Engineer: What surface of the target does the binder cover?

Analyst: It covers a short helix near the N-terminus, along with neighboring strands and loops, on a transposase family protein from Ligilactobacillus hayakitensis. All structures and outcomes here are computed, and none rests on a binding measurement.

Engineer: The target sequence is MSNNIKYITGIKDNHIVLDKSKDKFSEFVDFTVLNCVQNFNSPKRCPNCGFNMIKNGKTPQVLILCPKMAAKPLYMGIRKQKFICKNCHSTRVFPILGVEEHCSISNYVKQQIVVNFKRTTSMKDTAFEYSVSSNTVQRCLESTEDTLNRVKKSLPNAIA

The starting design, a helical minibinder, is NFFAFLMFLLIDIKETQTSLEDMERRMEEILDMLARFAAEEEERIRRSGGSREELEELARESMKFLSMFFDVMEEFEEREEEEEEEQ

The two are predicted to dock like this:
Amino acid sequence: MSNNIKYITGIKDNHIVLDKSKDKFSEFVDFTVLNCVQNFNSPKRCPNCGFNMIKNGKTPQVLILCPKMAAKPLYMGIRKQKFICKNCHSTRVFPILGVEEHCSISNYVKQQIVVNFKRTTSMKDTAFEYSVSSNTVQRCLESTEDTLNRVKKSLPNAIA
Amino acid sequence: NFFAFLMFLLIDIKETQTSLEDMERRMEEILDMLARFAAEEEERIRRSGGSREELEELARESMKFLSMFFDVMEEFEEREEEEEEEQ
Repeated sequence: MSNNIKYITGIKDNHIVLDKSKDKFSEFVDFTVLNCVQNFNSPKRCPNCGFNMIKNGKTPQVLILCPKMAAKPLYMGIRKQKFICKNCHSTRVFPILGVEEHCSISNYVKQQIVVNFKRTTSMKDTAFEYSVSSNTVQRCLESTEDTLNRVKKSLPNAIA
Repeated sequence: NFFAFLMFLLIDIKETQTSLEDMERRMEEILDMLARFAAEEEERIRRSGGSREELEELARESMKFLSMFFDVMEEFEEREEEEEEEQ
């Protein structure tokens, strides 16, 4: 039940919940933000030294582009959980499933962009439909091609 | 009118005792219906030379419904917690 956010955002990460310290939506002239936080119930281990990590506050809000809802771009405004290692004192922030590190567009939206472009073959129309720039559409297409090329190179006797 | 239909479905879920799995499925179907309607309506407005004001109204109505959708979801979670405490 608490994970119905995934059906609005297209981001299937069970650690994402509504930010109860804010209104559910923040409305801006050109876009809407769904206010969320990353919540972990399990201990995390430090990847550097293997000791348990403890919660250390949350990041500032980061906006992740989601599928458009009702004629305005929709972003998930997410505050990620910060952790600190009890032993080495290094800090960590864990990624969101379906969103690559340092990326403001969900993998779901990237897939939809590629599918829509293959169907329409229009860079401009695709960019408009998903509320992104033509450069973003191009990057999504190039990223998909790079992935396919890496898979093809790793297959014996691949048909290229 | 279409939002009134979605509200009826949402209220029906709230008042019907059904499994958690069925409730989640019906909630997902409602969100899918909203998404399809909003996309089709946006396209209709843009094709007819529709104003920014028409698009903003569509957005406002959709966000109003989503806010109520989340309110129903939270109310259901509160009912489950209350029932467990009373058991």

The first trial makes R52M and A59N in the binder's third helix. What happens?

Analyst: The start has no reliable docked position, so neither old residue has known contacts. Predicted affinity rises sharply, and this becomes the best design so far. Asn59 hydrogen-bonds to the target's Glu27 and rests against its Ala70 and Lys72, while Met52 finds no lasting partner. The new amide plausibly anchors the helix, though the two substitutions are not tested separately.

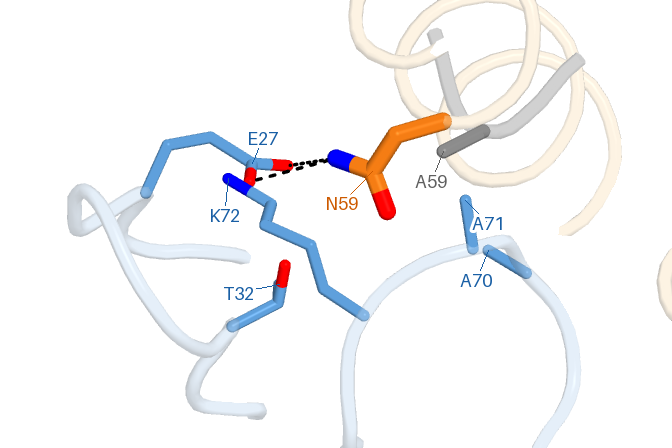
A59N beside the target's Glu27, Ala70 and Lys72, with the old side chain gray, the new one orange and target residues blue. Here and below, any dashes link polar atoms that lie close in one sampled model; only those that persist from model to model count as bonds in the text.

Engineer: What about E56R, in the same helix?

Analyst: Glu56 has no persistent contact with the target. The substitution is predicted to be harmful and is dropped. Arg56 finds no partner either, and the binder's Ser62 loses its hydrogen bond to the target's Met69 backbone. Positive charge may be unwelcome near the target's Lys72, but no direct contact explains the result.

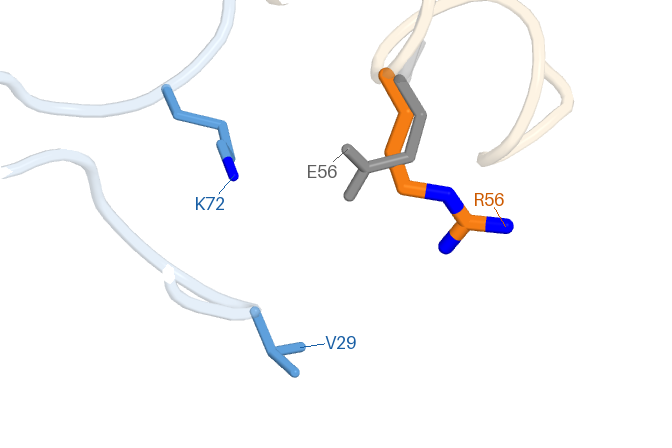
E56R with the target's Val29 and Lys72.

Engineer: And N59M with L66M?

Analyst: Asn59 holds the hydrogen bond just described, and Leu66 nestles against the target's Ile8, Phe25 and Met69. The pair comes out far behind in the prediction and is discarded. The binder no longer docks convincingly. Losing the amide could be responsible, as could putting a more flexible chain in leucine's place.

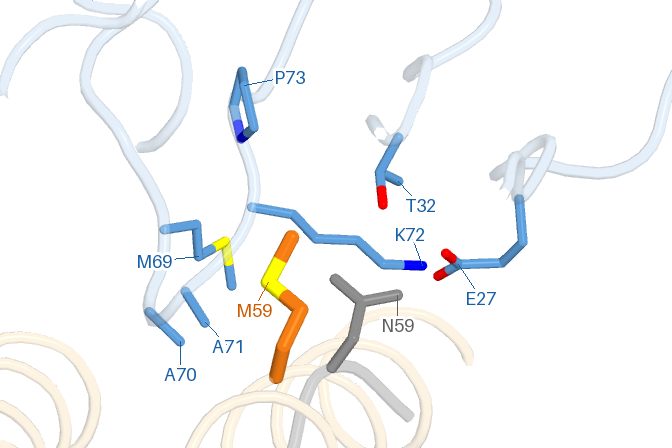
N59M among the target's Glu27, Thr32, Ala70 and Lys72.

Engineer: How do R46M and F70Y fare?

Analyst: Arg46, in the second helix, only grazes the target's Ala71. Phe70, in the third, fills a largely hydrophobic pocket formed by the target's Asn4, Ile5, Ile8, Leu18, Lys24 and Leu34. Predicted affinity falls steeply, so neither is kept. No dependable binding mode remains. A buried hydroxyl can be costly unless it finds a partner, but the blame cannot be assigned to tyrosine alone.

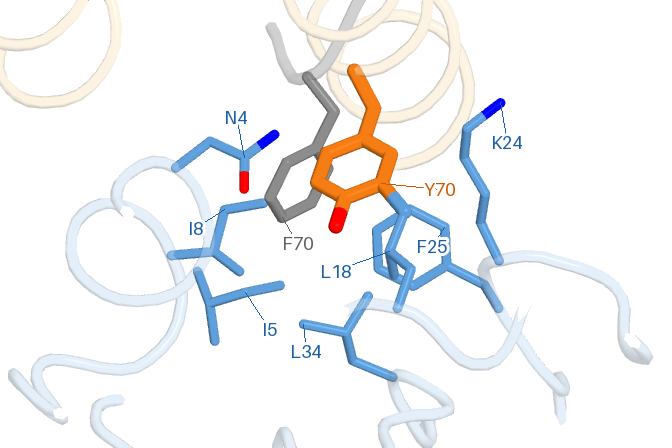
F70Y with the target's Asn4, Ile5, Ile8, Leu18, Lys24 and Leu34.

Engineer: What does M63V do?

Analyst: Met63 lies on the target's strand residues Phe25 and Thr32. The substitution is predicted to be harmless but brings no gain, so methionine stays. Val63 keeps Phe25 and trades Thr32 for Glu27, although the binder loses some packing on the target's Ile8 and the Ser62 hydrogen bond. A smaller hydrophobic side chain seems adequate here.

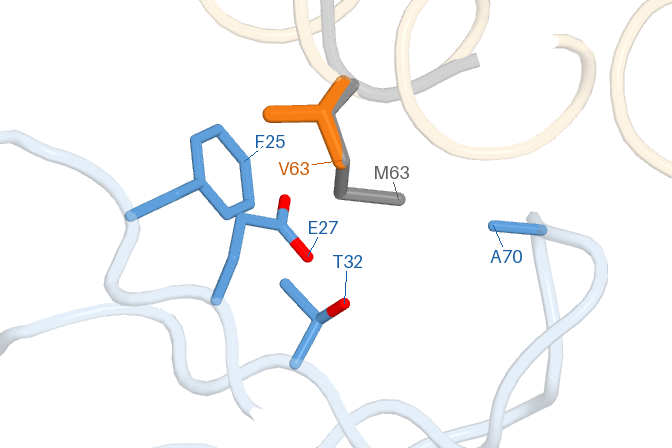
M63V with the target's Phe25, Glu27 and Thr32.

Engineer: What about E56M together with F69M?

Analyst: Glu56 has no regular partner, while Phe69 leans on the target's Tyr7 and Ile8. Predicted affinity is lower, and both are set aside. Met56 reaches the target's Lys72, but the binder's Met69 leaves Tyr7 and only brushes Ile8. Other binder contacts with those two residues go too, as does the Ser62 hydrogen bond. The ring may cover this helix better than methionine, though the substitution at 56 could also contribute.

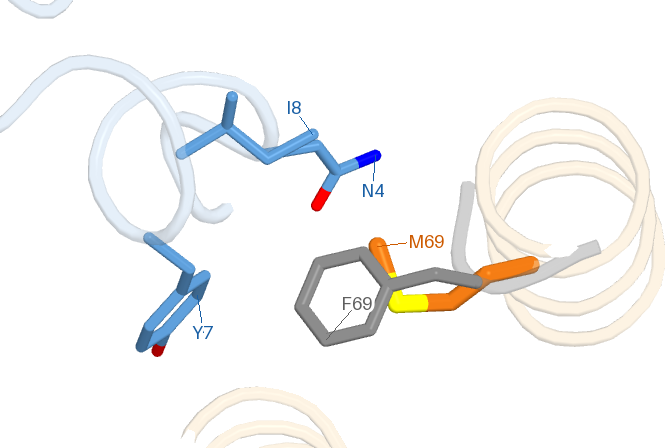
F69M with the target's Asn4, Tyr7 and Ile8.

Engineer: And M73A?

Analyst: Met73 spans the target's Asn4 and Tyr7. Alanine is computed to be unfavorable and is not adopted. It touches only Asn4, and the binder's Glu24 loses its hydrogen bond to Tyr7. A methyl group probably gives up reach without offering a polar interaction in return.

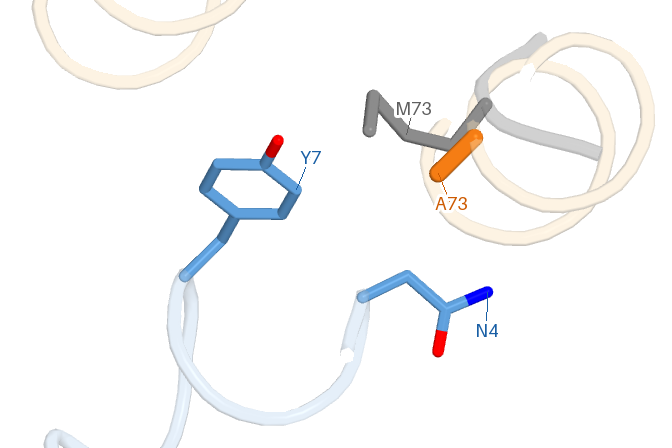
M73A with the target's Asn4 and Tyr7.

Engineer: How does L66W with F70Y compare?

Analyst: Leu66 sits on the target's Ile8, Phe25 and Met69, and Phe70 occupies the adjacent pocket. Predicted affinity is about unchanged, so the best design so far stands. Trp66 keeps leucine's partners and adds the target's Tyr7, while Tyr70 hydrogen-bonds to the target's Asn4 backbone. The binder gains contacts with the target's Thr32, Met69 and Ala70, but its second helix loses some with Tyr7 and Ile8. Gains and losses may cancel. Tyrosine can evidently fit, so its earlier outcome may reflect R46M or the absence of Trp66.

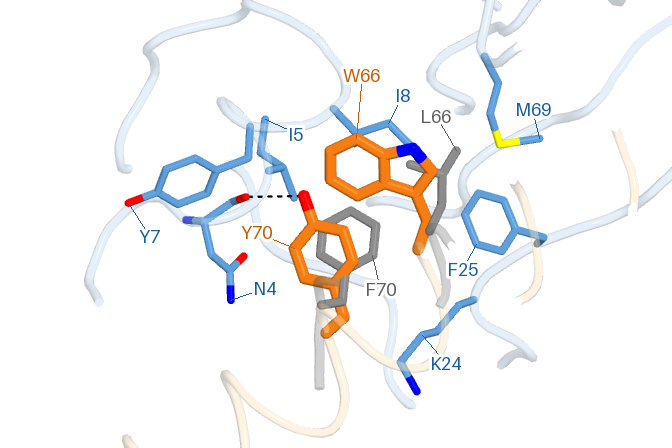
L66W and F70Y with the target's Asn4, Tyr7, Ile8, Phe25 and Met69.

Engineer: What happens with E24K, in the second helix?

Analyst: Glu24 forms a salt bridge with the target's Lys6, and both hydrogen-bonds to and rests on its Tyr7. The variant comes out behind in the prediction, so glutamate stays. The new lysine hardly reaches Tyr7, and the Ser62 hydrogen bond disappears. The likely cause is that like charges now face each other where opposite charges paired.

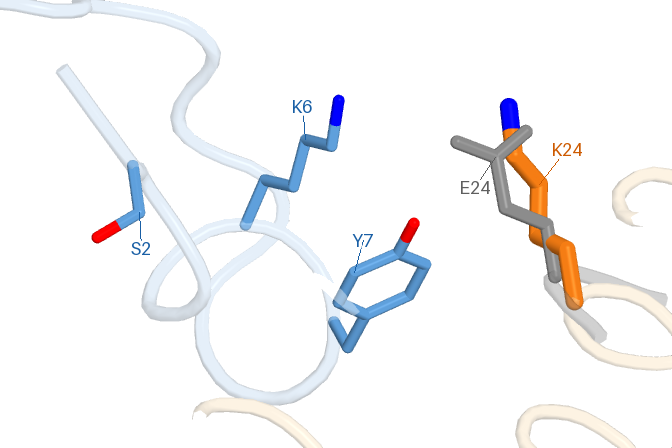
E24K with the target's Lys6 and Tyr7.

Engineer: And L34H with R46F, in that same helix?

Analyst: The binder's Leu34 presses on the target's Met69, and Arg46 skims its Ala71. Predicted affinity falls, and the pair is left out. His34 keeps the Met69 contact and Phe46 reaches the target's Phe128, but the binder's Glu24 lets go of Tyr7 and its Glu42 of Ala71. Polar histidine may suit a methionine neighbor poorly, or replacing the arginine may shift the helix.

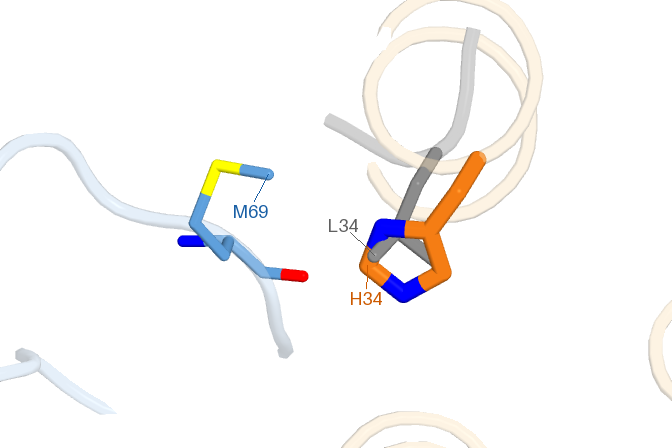
L34H with the target's Met69.

Engineer: What about A35I and S67Y?

Analyst: Ala35, in the second helix, lightly touches the target's Lys68 and Met69, as Ser67, in the third, does its Lys24 and Phe25. The combination is predicted to be harmful and is not retained. Ile35 settles on Met69, Tyr67 covers Lys24 and Phe25, and the binder's Glu74 gains a salt bridge to Lys24. However, the Ser62 hydrogen bond goes, Leu66 leaves the target's Ile8, and Phe70 leaves its Ile5. Extra bulk at the edges may pry the center loose.

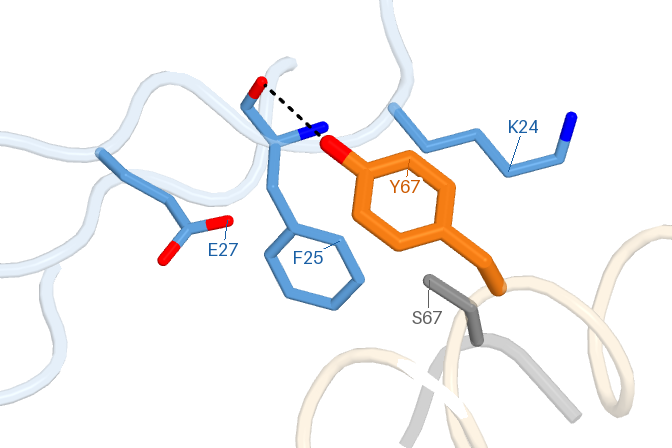
S67Y with the target's Lys24, Phe25 and Glu27.

Engineer: What does F70L do?

Analyst: Phe70 sits in the pocket lined by the target's Ile5, Ile8, Leu18 and Leu34, with Asn4 and Lys24 alongside. Predicted affinity is higher, making this the best design so far. Leu70 keeps those partners except Leu34 and adds the target's Phe25. A compact, branched hydrophobic side chain probably fits more comfortably than a rigid ring.

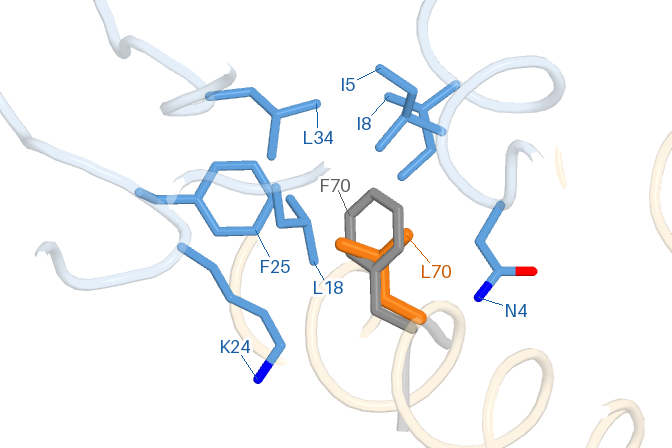
F70L with the target's Ile5, Ile8, Leu18, Phe25 and Leu34.

Engineer: And N59K with L70E?

Analyst: In this design Asn59 rests on the target's Lys72, and Leu70 fills the pocket. The pair is computed to be strongly unfavorable and is dropped. No credible docked arrangement survives. Burying a carboxylate among hydrophobic residues should be expensive, and lysine may repel the target's Lys72. Either could suffice.

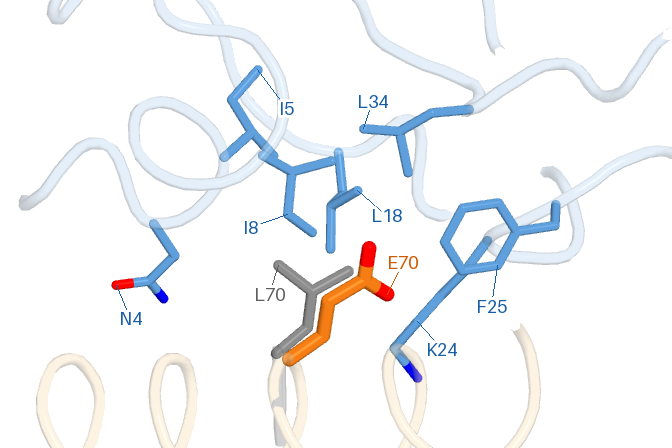
L70E, overlaid on the earlier design's pose, with the target's Ile5, Ile8, Leu18 and Phe25.

Engineer: How does E77N fare, farther along the third helix?

Analyst: Glu77 hydrogen-bonds to the target's Ser2 and Asn4 and lies against Ser2. The variant comes out level in the prediction, so glutamate remains. Asn77 keeps a hydrogen bond to Asn4 and touches the target's Met1 instead of Ser2. Hydrogen bonding seems to matter more here than charge.

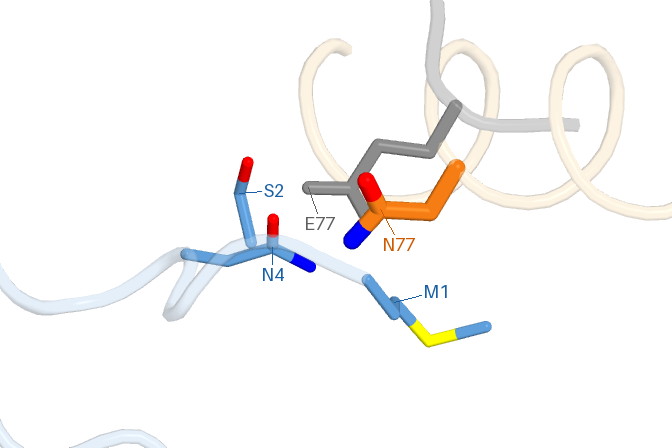
E77N with the target's Met1, Ser2 and Asn4.

Engineer: What about E28Y with M73T?

Analyst: Glu28, in the second helix, lies against the target's Tyr7, and Met73 touches its Asn4 and Tyr7. The pair is predicted to be helpful and is carried forward. Tyr28 packs against Tyr7, while Thr73 gives up Tyr7 but hydrogen-bonds to Asn4. The binder's Leu70 backbone also bonds to Asn4, and its Leu31 reaches the target's Met69, though Leu70 leaves Ile5 and Glu77 rearranges. Aromatic packing and a hydroxyl that alanine lacked are both plausible reasons, and neither is isolated.

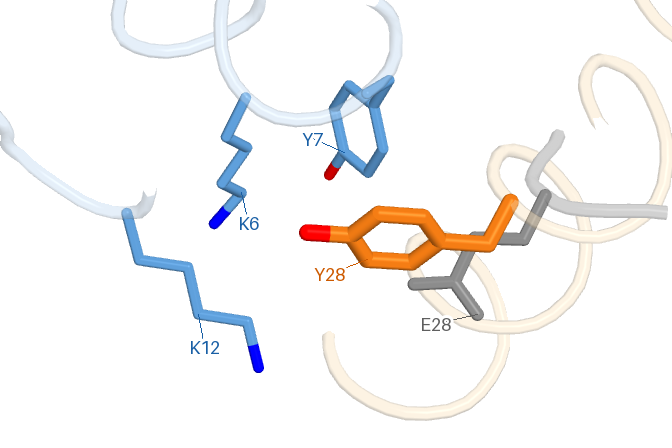
E28Y with the target's Lys6, Tyr7 and Lys12.

Engineer: Which design is best overall?

Analyst: It is the one carrying E28Y, R52M, A59N, F70L and M73T, which docks confidently and comes out far ahead of the start in the prediction. Its sequence is NFFAFLMFLLIDIKETQTSLEDMERRMYEILDMLARFAAEEEERIRRSGGSMEELEELNRESMKFLSMFLDVTEEFEEREEEEEEEQ

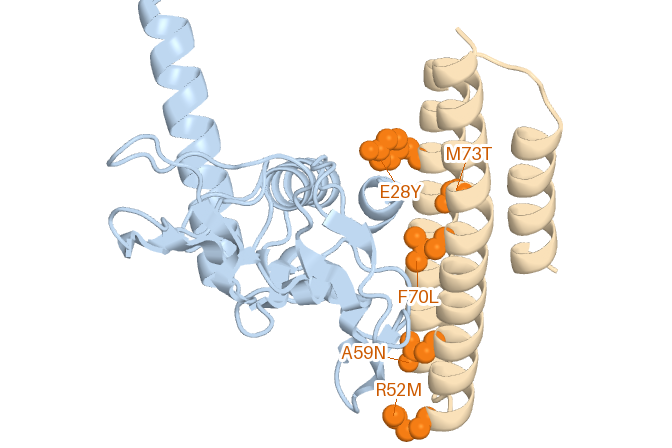
The final complex, with the target pale blue, the binder pale orange and side chains that differ from the start as orange spheres.

Engineer: So what does this target want from a binder?

Analyst: The predictions favor a hydrophobic center, with binder Leu70 in the pocket by the target's Ile8, Leu18 and Phe25. Around it, binder positions 31, 34, 63, 66 and 69 supply nonpolar cover for the target's Tyr7, Ile8, Phe25 and Met69, and Tyr28 adds a ring against Tyr7.

They also favor matched polar groups around the rim. Binder Asn59 and Ser62 hydrogen-bond to the backbone of the target's loop from Met69 to Lys72, and Thr73 and Glu77 engage its Asn4. Acidic binder residues 24, 42, 71 and 74 pair with the target's Lys6, Lys68, Lys24 and Lys20, respectively, though only the first of these is tested.

They disfavor positive charge at binder positions 24 and 56, and alanine at 73. On the weaker evidence of paired substitutions, they also argue against a charge at 70, replacing Asn59, Arg46 or Phe69, and adding bulk at 35 and 67.